Mutating a minibinder against a bacterial PIN domain nuclease

The target was a bacterial PIN domain nuclease: MRLLDSNILIYSQLSEYAYLRPFIFDQDSAVSKITQLEVLGFHRLNDEARQYFVSCFQFINLIEINNSIIDRAILLRQQRKMSLGDAIIAATALCYNATIITRNVKDFAEIAHLNVITPFIVNC

The starting design was this minibinder: MSVEELLEEFRRIVAENDDSDAIAAKIAEAANRMMPGYEVTMNVALPKDEDGELIVFINFRNLSSSSSSSGSSFLLVLMIKKGRLEARLKRQ

The predicted pose of the binder on its target:
Amino acid sequence: MRLLDSNILIYSQLSEYAYLRPFIFDQDSAVSKITQLEVLGFHRLNDEARQYFVSCFQFINLIEINNSIIDRAILLRQQRKMSLGDAIIAATALCYNATIITRNVKDFAEIAHLNVITPFIVNC
Amino acid sequence: MSVEELLEEFRRIVAENDDSDAIAAKIAEAANRMMPGYEVTMNVALPKDEDGELIVFINFRNLSSSSSSSGSSFLLVLMIKKGRLEARLKRQ
Repeated sequence: MRLLDSNILIYSQLSEYAYLRPFIFDQDSAVSKITQLEVLGFHRLNDEARQYFVSCFQFINLIEINNSIIDRAILLRQQRKMSLGDAIIAATALCYNATIITRNVKDFAEIAHLNVITPFIVNC
Repeated sequence: MSVEELLEEFRRIVAENDDSDAIAAKIAEAANRMMPGYEVTMNVALPKDEDGELIVFINFRNLSSSSSSSGSSFLLVLMIKKGRLEARLKRQ
């Protein structure tokens, strides 16, 4: 299972990052409910972008935030400074044995037992 | 009609046309014609420039008890660029 963060979806709307789309829509891809809140809850979201992201969340596997995820996120935040969003993403990945897919691998680098990768291509 | 036959028709449409609006319209027509047991809804993300990728999200909602095979509802994502189509399927 691949757990996508919000930036992956946001960048995938841009033509430069179209190469992310086959990866995002693969059957192994999933998103947390917190990601849906972050993306669709943005106060300046235009109608074109909203329609695209709604369609993404209809297609991509959506993971609910249950008590086990919250309990794990509590433990993570007790051990280190983390945003609520990052803690929920990390906790979800631990509960599902998922790989976190992010632009910012360093945000998760110090958490034991997490697999974290970036799908972004750096042109040489 | 199978999903494979539907995708073959979509590939033909994509190969024979280079205007994104024309491709989207022909895909909508073909989806409705070839899948009569389904309610078809589409969302189209048009590319901003001519080299951009066209994305089509299609929902095939199974209507109760049609004359054809009673497959489950499903979703397609079509990623279309320069005469090429890549697709993803999700069964519901």

Nothing was measured in the lab: all structures were computed, and each effect was judged by how the predicted interface scored.

Round 1. The binder mutations A45V, I55V and F57Y greatly reduced predicted binding relative to the starting design, the current lead. The variant could not be placed reliably on the target. F57, on the binder's second strand, had rested against target F25, Y52 and S55, while I55 lay against target R21 and A45 made no lasting contact. Tyrosine adds a hydroxyl that may be costly to bury among aromatic rings, although any of the three mutations could have been responsible.

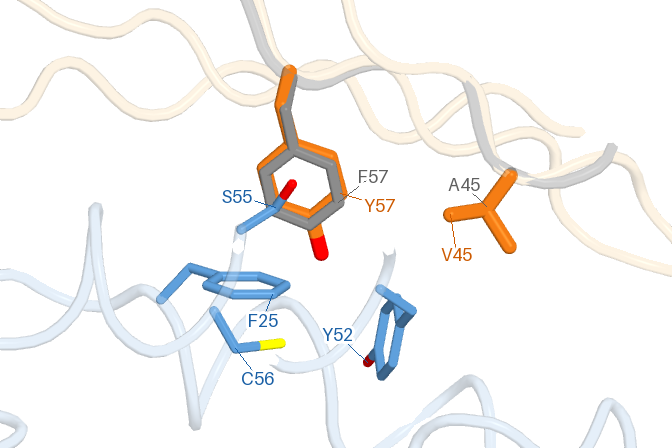
F57Y and A45V overlaid on the earlier pose near target F25, Y52, S55 and C56, with old side chains gray, new ones orange and target residues blue. In every panel, a dashed line is a polar contact in that particular model; the description keeps to bonds found in a majority of the models.

Round 2. N43L, L76K, E86M and R88K gave a far poorer predicted binder, with no dependable binding mode. On the binder's first strand, N43 had hydrogen-bonded to target S55 and the backbone of Q51, which a leucine side chain cannot do. On the fourth strand, E86 had touched target P22, and R88 had bonded to that proline's backbone while lying against P22, F25 and F59. Lysine keeps the charge but lacks arginine's flat, bond-donating tip.

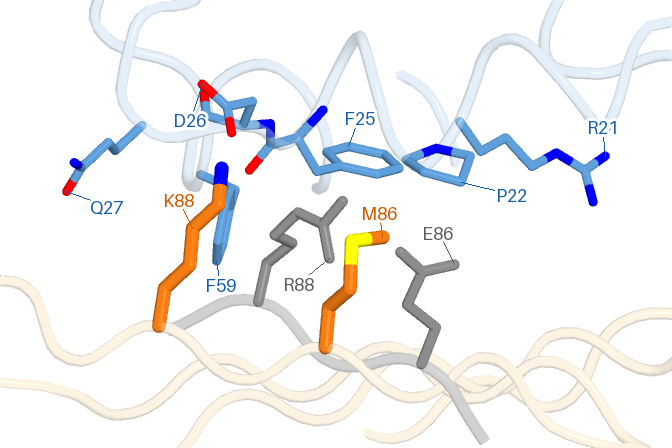
R88K and E86M overlaid on the earlier pose near target P22, F25 and F59.

Round 3. With E53K, I55P and L75Y, predicted binding was reduced. E53, in a binder loop, had formed a salt bridge with target R21. K53 kept only a backbone hydrogen bond there and brought like charges together, a plausible cost. Binder P55 still touched target R21 and added Y52, but proline tends to disturb a strand. Y75 kept leucine's contact with target F59, and new contacts from binder L54 to target Q13 and Y52 did not rescue the variant.

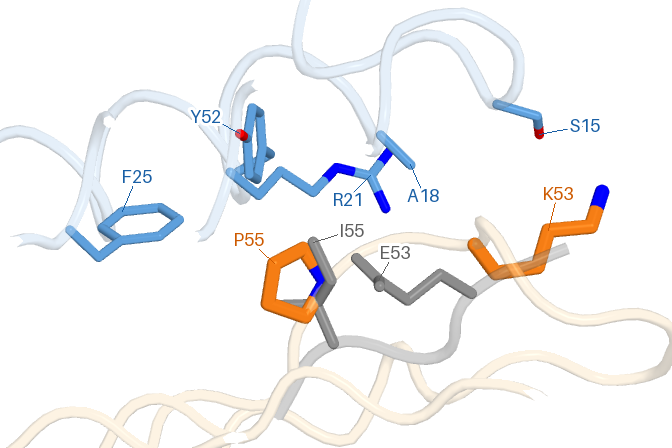
I55P and E53K with target A18, R21 and Y52.

Round 4. N43V, L76F and M79D were predicted to be very harmful, leaving the binder's position uncertain. Valine removed the side-chain hydrogen bonding of N43. M79, on the third strand, had lain against target R21 and P22. Aspartate might seem a good partner for arginine, but it is short and probably replaces methionine's nonpolar packing poorly. Binder L76 had only grazed target F59.

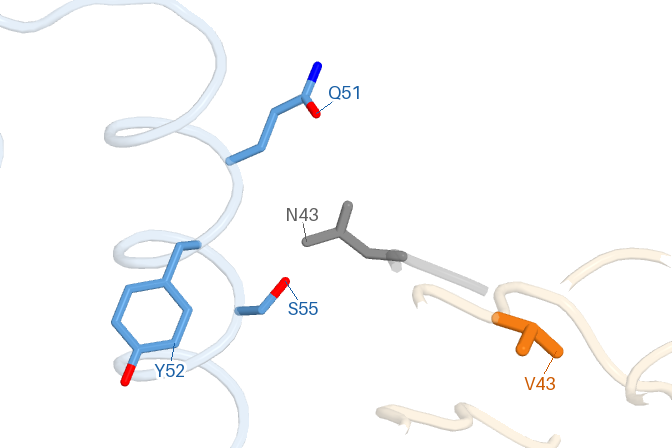
N43V overlaid on the earlier pose near target Q51, Y52 and S55.

Round 5. The variant carrying F57Q, R88L and K90L was far inferior by the score, and no trustworthy complex emerged. Glutamine took away the ring that had met target F25 and Y52. The leucines could not reproduce the bonds from R88 to the backbone of target P22, or from K90 to that of Q58 and F59. Exposed backbone carbonyls need donors, so a more hydrophobic side chain is not automatically a better one.

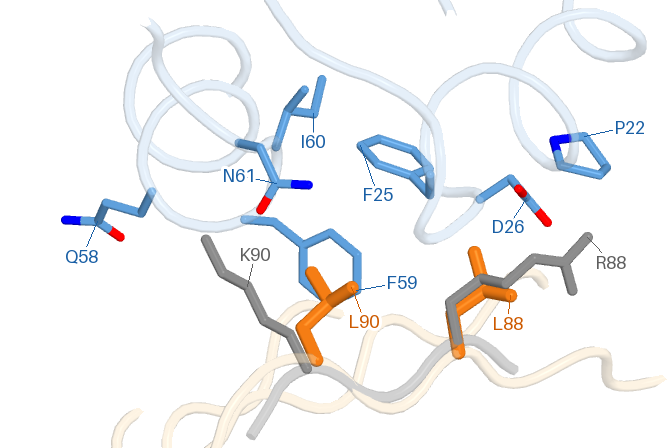
R88L and K90L overlaid on the earlier pose near target P22, F25, Q58 and F59.

Round 6. V14A, A45L, L75M and K90R improved predicted binding, and this variant became the current lead. L45 reached target Q51 and Y52, which alanine had not, and flexible M75 touched target Q58 as well as F59. R90 kept lysine's backbone bonds and added one to target I60. Binder K48 also gained a salt bridge with target E48, while A14, in the binder's helix, stayed out of contact. Better filling and additional polar bonds could both have helped, but no mutation was tested alone.

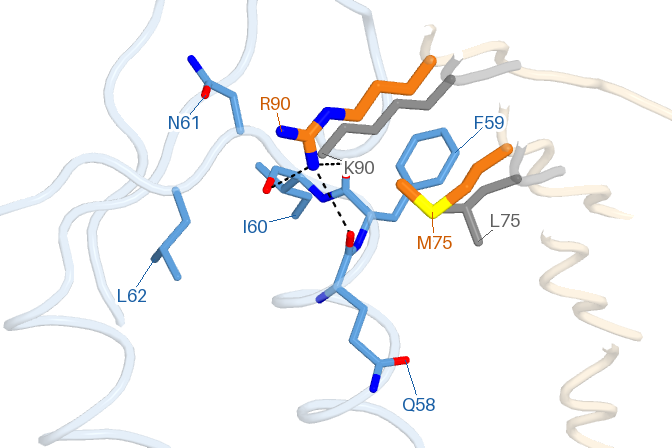
K90R and L75M with target Q58, F59 and I60.

Round 7. Predicted binding fell sharply with L45V, F57D and R90Q, and the variant found no reliable seat on the target. Valine shortened the side chain that had reached target Q51 and Y52, and glutamine offered less reach and fewer donors than R90 for the backbone at Q58 to I60. Aspartate put a charge where F57 had met target F25 and F59, probably an expensive place to bury one.

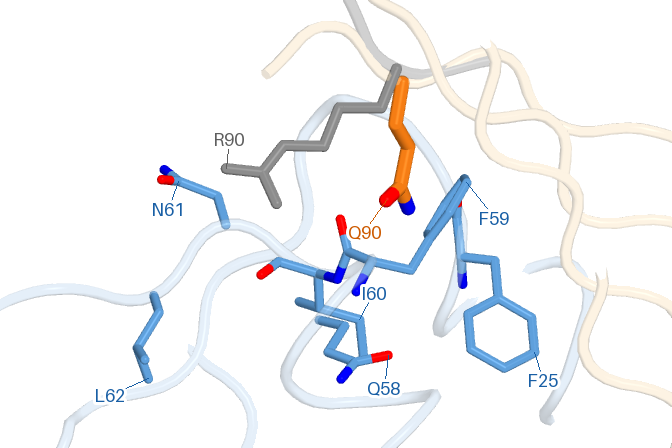
R90Q overlaid on the earlier pose near target Q58, F59 and I60.

Round 8. L46F, E53Q and S69A, all in binder loops, left predicted binding essentially unchanged and were not kept. Positions 46 and 69 had no consistent target contact before or after. Q53 replaced the salt bridge to target R21 with a hydrogen bond, suggesting that a neutral polar partner served that arginine about as well as a charged one.

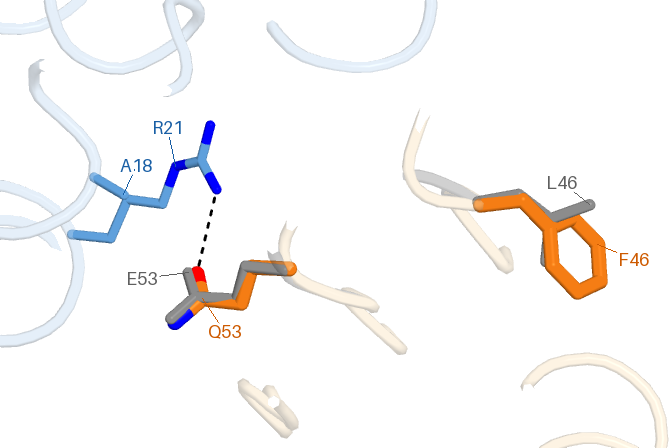
E53Q and L46F with target A18 and R21.

Round 9. N43T, M75F, M79V and R90K made a much poorer predicted binder. T43 only brushed target Q51 and S55, where asparagine had hydrogen-bonded. V79 lost methionine's contacts with target R21, P22 and F25, and K90 bonded only to the backbone of F59. F75 still met target Q58 and F59. The three shorter side chains seemed to pull back from their partners, though their separate costs were unknown.

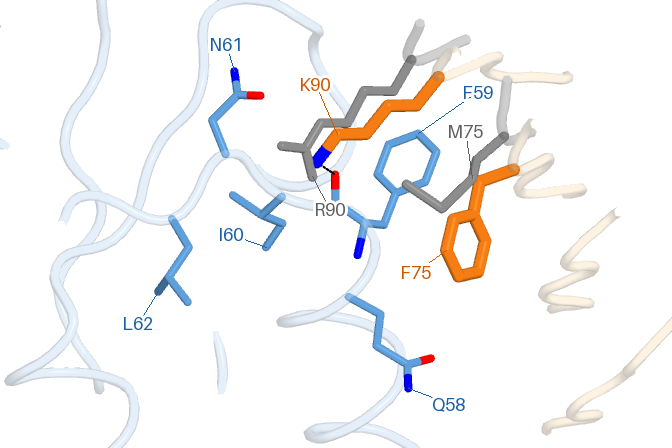
R90K and M75F with target Q58, F59 and I60.

Round 10. Together, K48Y, L76W and M79W were predicted to be strongly harmful. Y48 still touched target E48 but could not form the salt bridge. W79 met the same target residues as methionine, R21, P22 and F25, while neighboring binder E86 lost P22. W76, like leucine, scarcely reached target F59. These modest contact changes did not fully explain the drop, and crowding by the tryptophans was only a possibility.

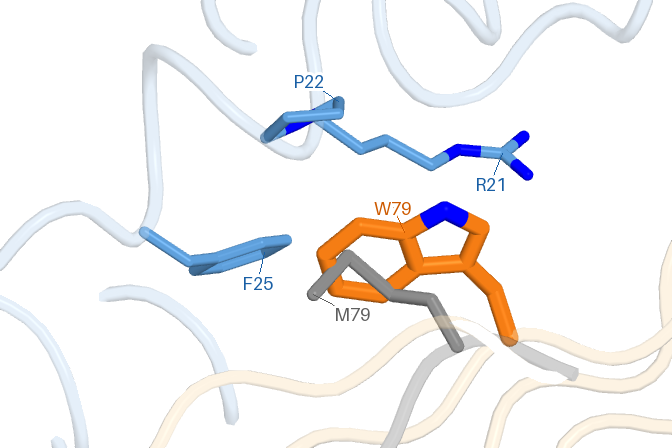
M79W with target R21, P22 and F25.

Round 11. L45Q, F57M and E86M greatly reduced predicted binding. Q45 kept target Y52 but lost Q51. M57 touched target F25, Y52 and S55 but no longer F59, and M86 met target P22 as glutamate had. Binder N43 also lost its bond to target S55. Methionine may have been a poor stand-in for a rigid ring, and glutamine for a nonpolar leucine, even with similar neighbors.

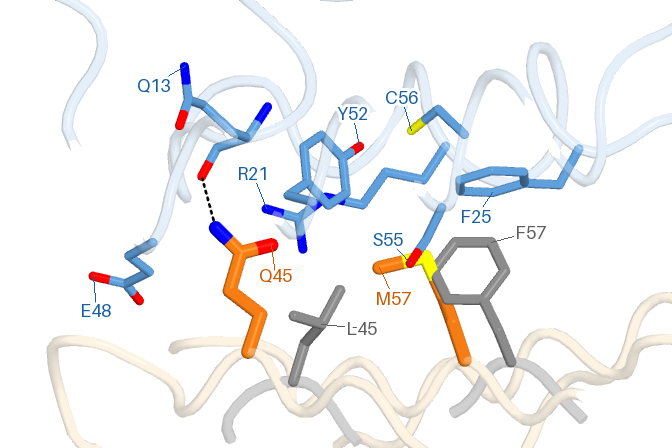
F57M and L45Q with target F25, Y52 and S55.

Round 12. By the score, L45E, E53D, I55V and F57W were far inferior to the current lead. E45 and D53 both formed salt bridges with target R21, and W57 spread across target F25, Y52, S55, C56 and F59. However, binder V55 lost target Y52, and N43 again lost S55. The larger ring or the new charge beside Y52 may have strained the fit. Additional contacts did not guarantee a better prediction.

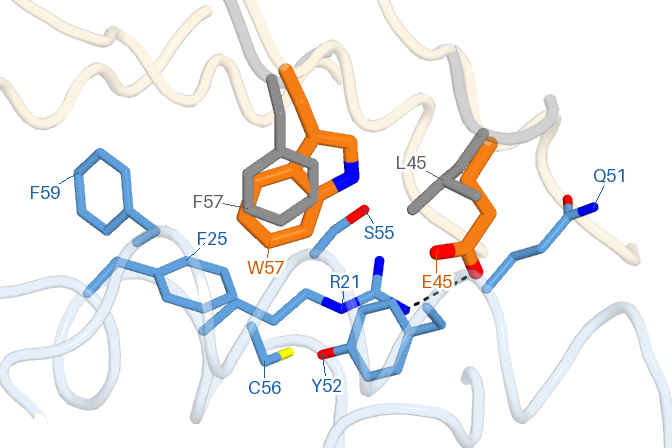
F57W and L45E with target R21, F25, Y52 and F59.

Round 13. N43D, L76F, R88F and R90I gave a far poorer predicted binder whose placement was unreliable. Aspartate resembles asparagine in shape but lacks its amide donor, which may have mattered at target Q51 and S55. Replacing both arginines with hydrophobic residues removed their bonds to the target backbone at P22 and Q58 to I60, echoing round 5.

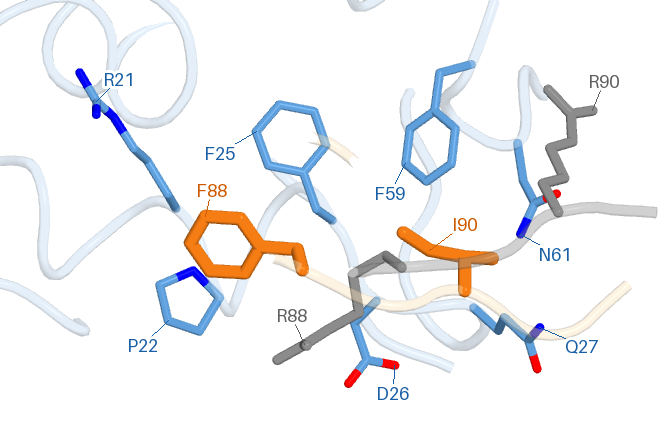
R88F and R90I with target P22, F25 and F59.

Round 14. E53Q, I55V and L89I improved predicted binding, giving a new current lead. Q53 hydrogen-bonded to target R21 and touched A18, while the smaller V55 kept R21 and released Y52. Binder F57 traded target F59 for Y52 and C56, and L45 moved from Q51 to E48. I89, like leucine, hardly met the target. E53Q had shown no benefit in round 8, so the gain may have come from subtle repacking by the two strand mutations, or from the combination.

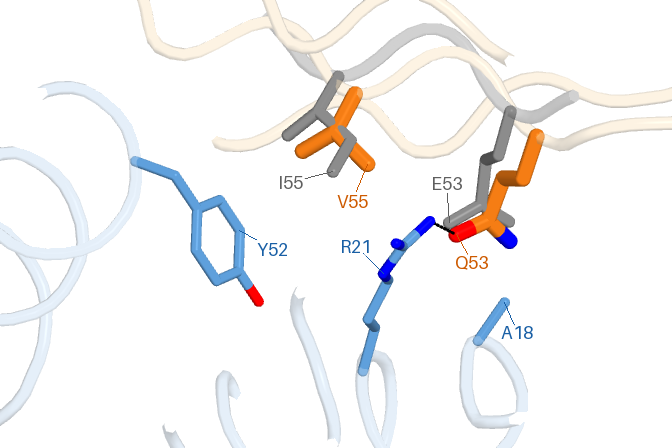
E53Q and I55V with target A18, R21 and Y52.

Round 15. L45F, F57Y, V77I and R90E were predicted to be severely harmful, and no credible binding mode remained. Three side chains grew where they already touched the target: L45 at E48 and Y52, F57 at F25, Y52, S55 and C56, and V77 at F25 and F59. Crowding was therefore plausible. Glutamate also could not donate the hydrogen bond that R90 had made to the backbone of target F59.

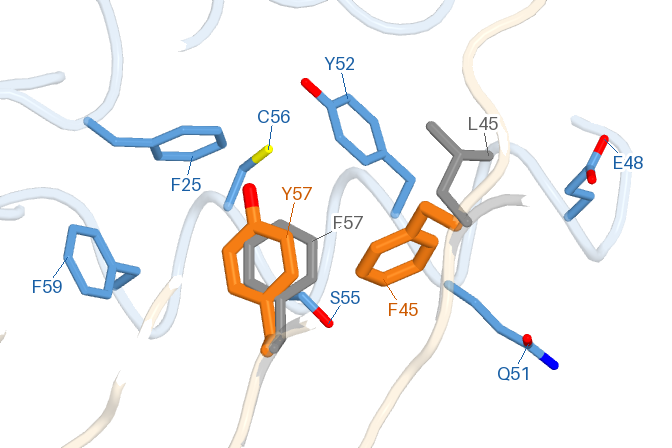
F57Y and L45F overlaid on the earlier pose near target F25, E48 and Y52.

Round 16. The loop mutations D18K, L46F and D49E were predicted to be harmless but no help, and the current lead stayed. Binder position 18 remained out of contact, and F46, like leucine, only skimmed target E48. E49 gained a hydrogen bond to target S15, but such bonds at an interface's edge compete with water and often add little.

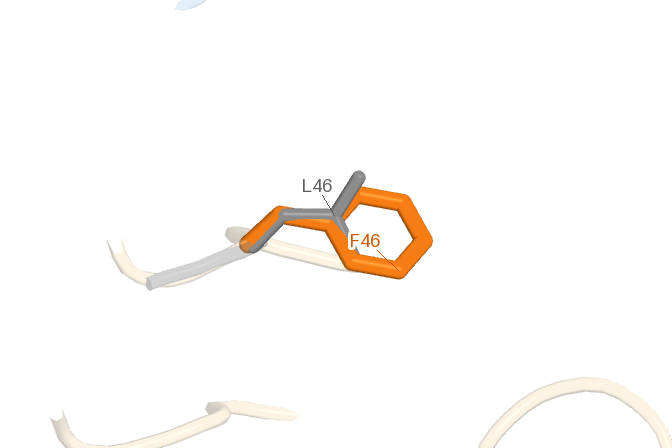
L46F, with no target residue close enough to draw.

Round 17. Predicted binding was about the same with F10L, L46F and I58V, which were not adopted. Binder positions 10, in the helix, and 58, on the second strand, stayed off the target, and F46 remained marginal. N43 gained contact with target Q51, while K48 lost its salt bridge to target E48, so small changes may have offset each other.

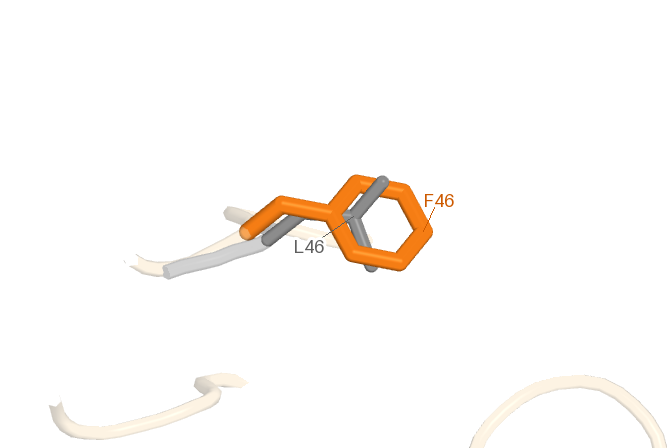
L46F, with no target residue near enough to be shown.

The best design came from round 14. It was a better predicted binder than the start, had a confidently modelled interface, and carried V14A, A45L, E53Q, I55V, L75M, L89I and K90R: MSVEELLEEFRRIAAENDDSDAIAAKIAEAANRMMPGYEVTMNVLLPKDEDGQLVVFINFRNLSSSSSSSGSSFMLVLMIKKGRLEARIRRQ

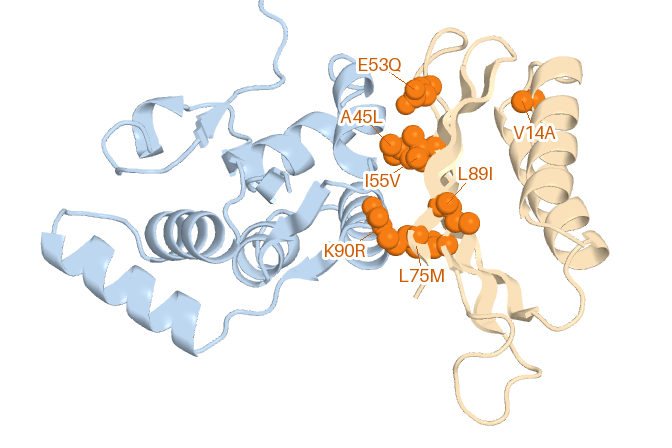
The final complex, with the target pale blue, the binder pale orange and side chains that differ from the start as orange spheres.

The predictions favored a sheet presenting moderately sized hydrophobic side chains to target P22, F25, Y52 and F59. On the binder, that meant phenylalanine at 57, leucine at 45, valine at 55 and 77, and methionine at 75 and 79. Around them, the favored polar residues were N43 for target S55, R88 and R90 for the backbone at target P22 and F59, and glutamine or glutamate at 53 for target R21. The salt bridge from binder K48 to target E48 seemed less essential, and position 46 tolerated a larger residue.

Every variant that replaced N43, F57, M79 or R88 was a much poorer predicted binder, although these mutations always came with others. With that caution, the predictions argued against burying charges in the aromatic patch, forcing in larger rings, placing a positive charge beside target R21, or removing the donors that met the target's backbone.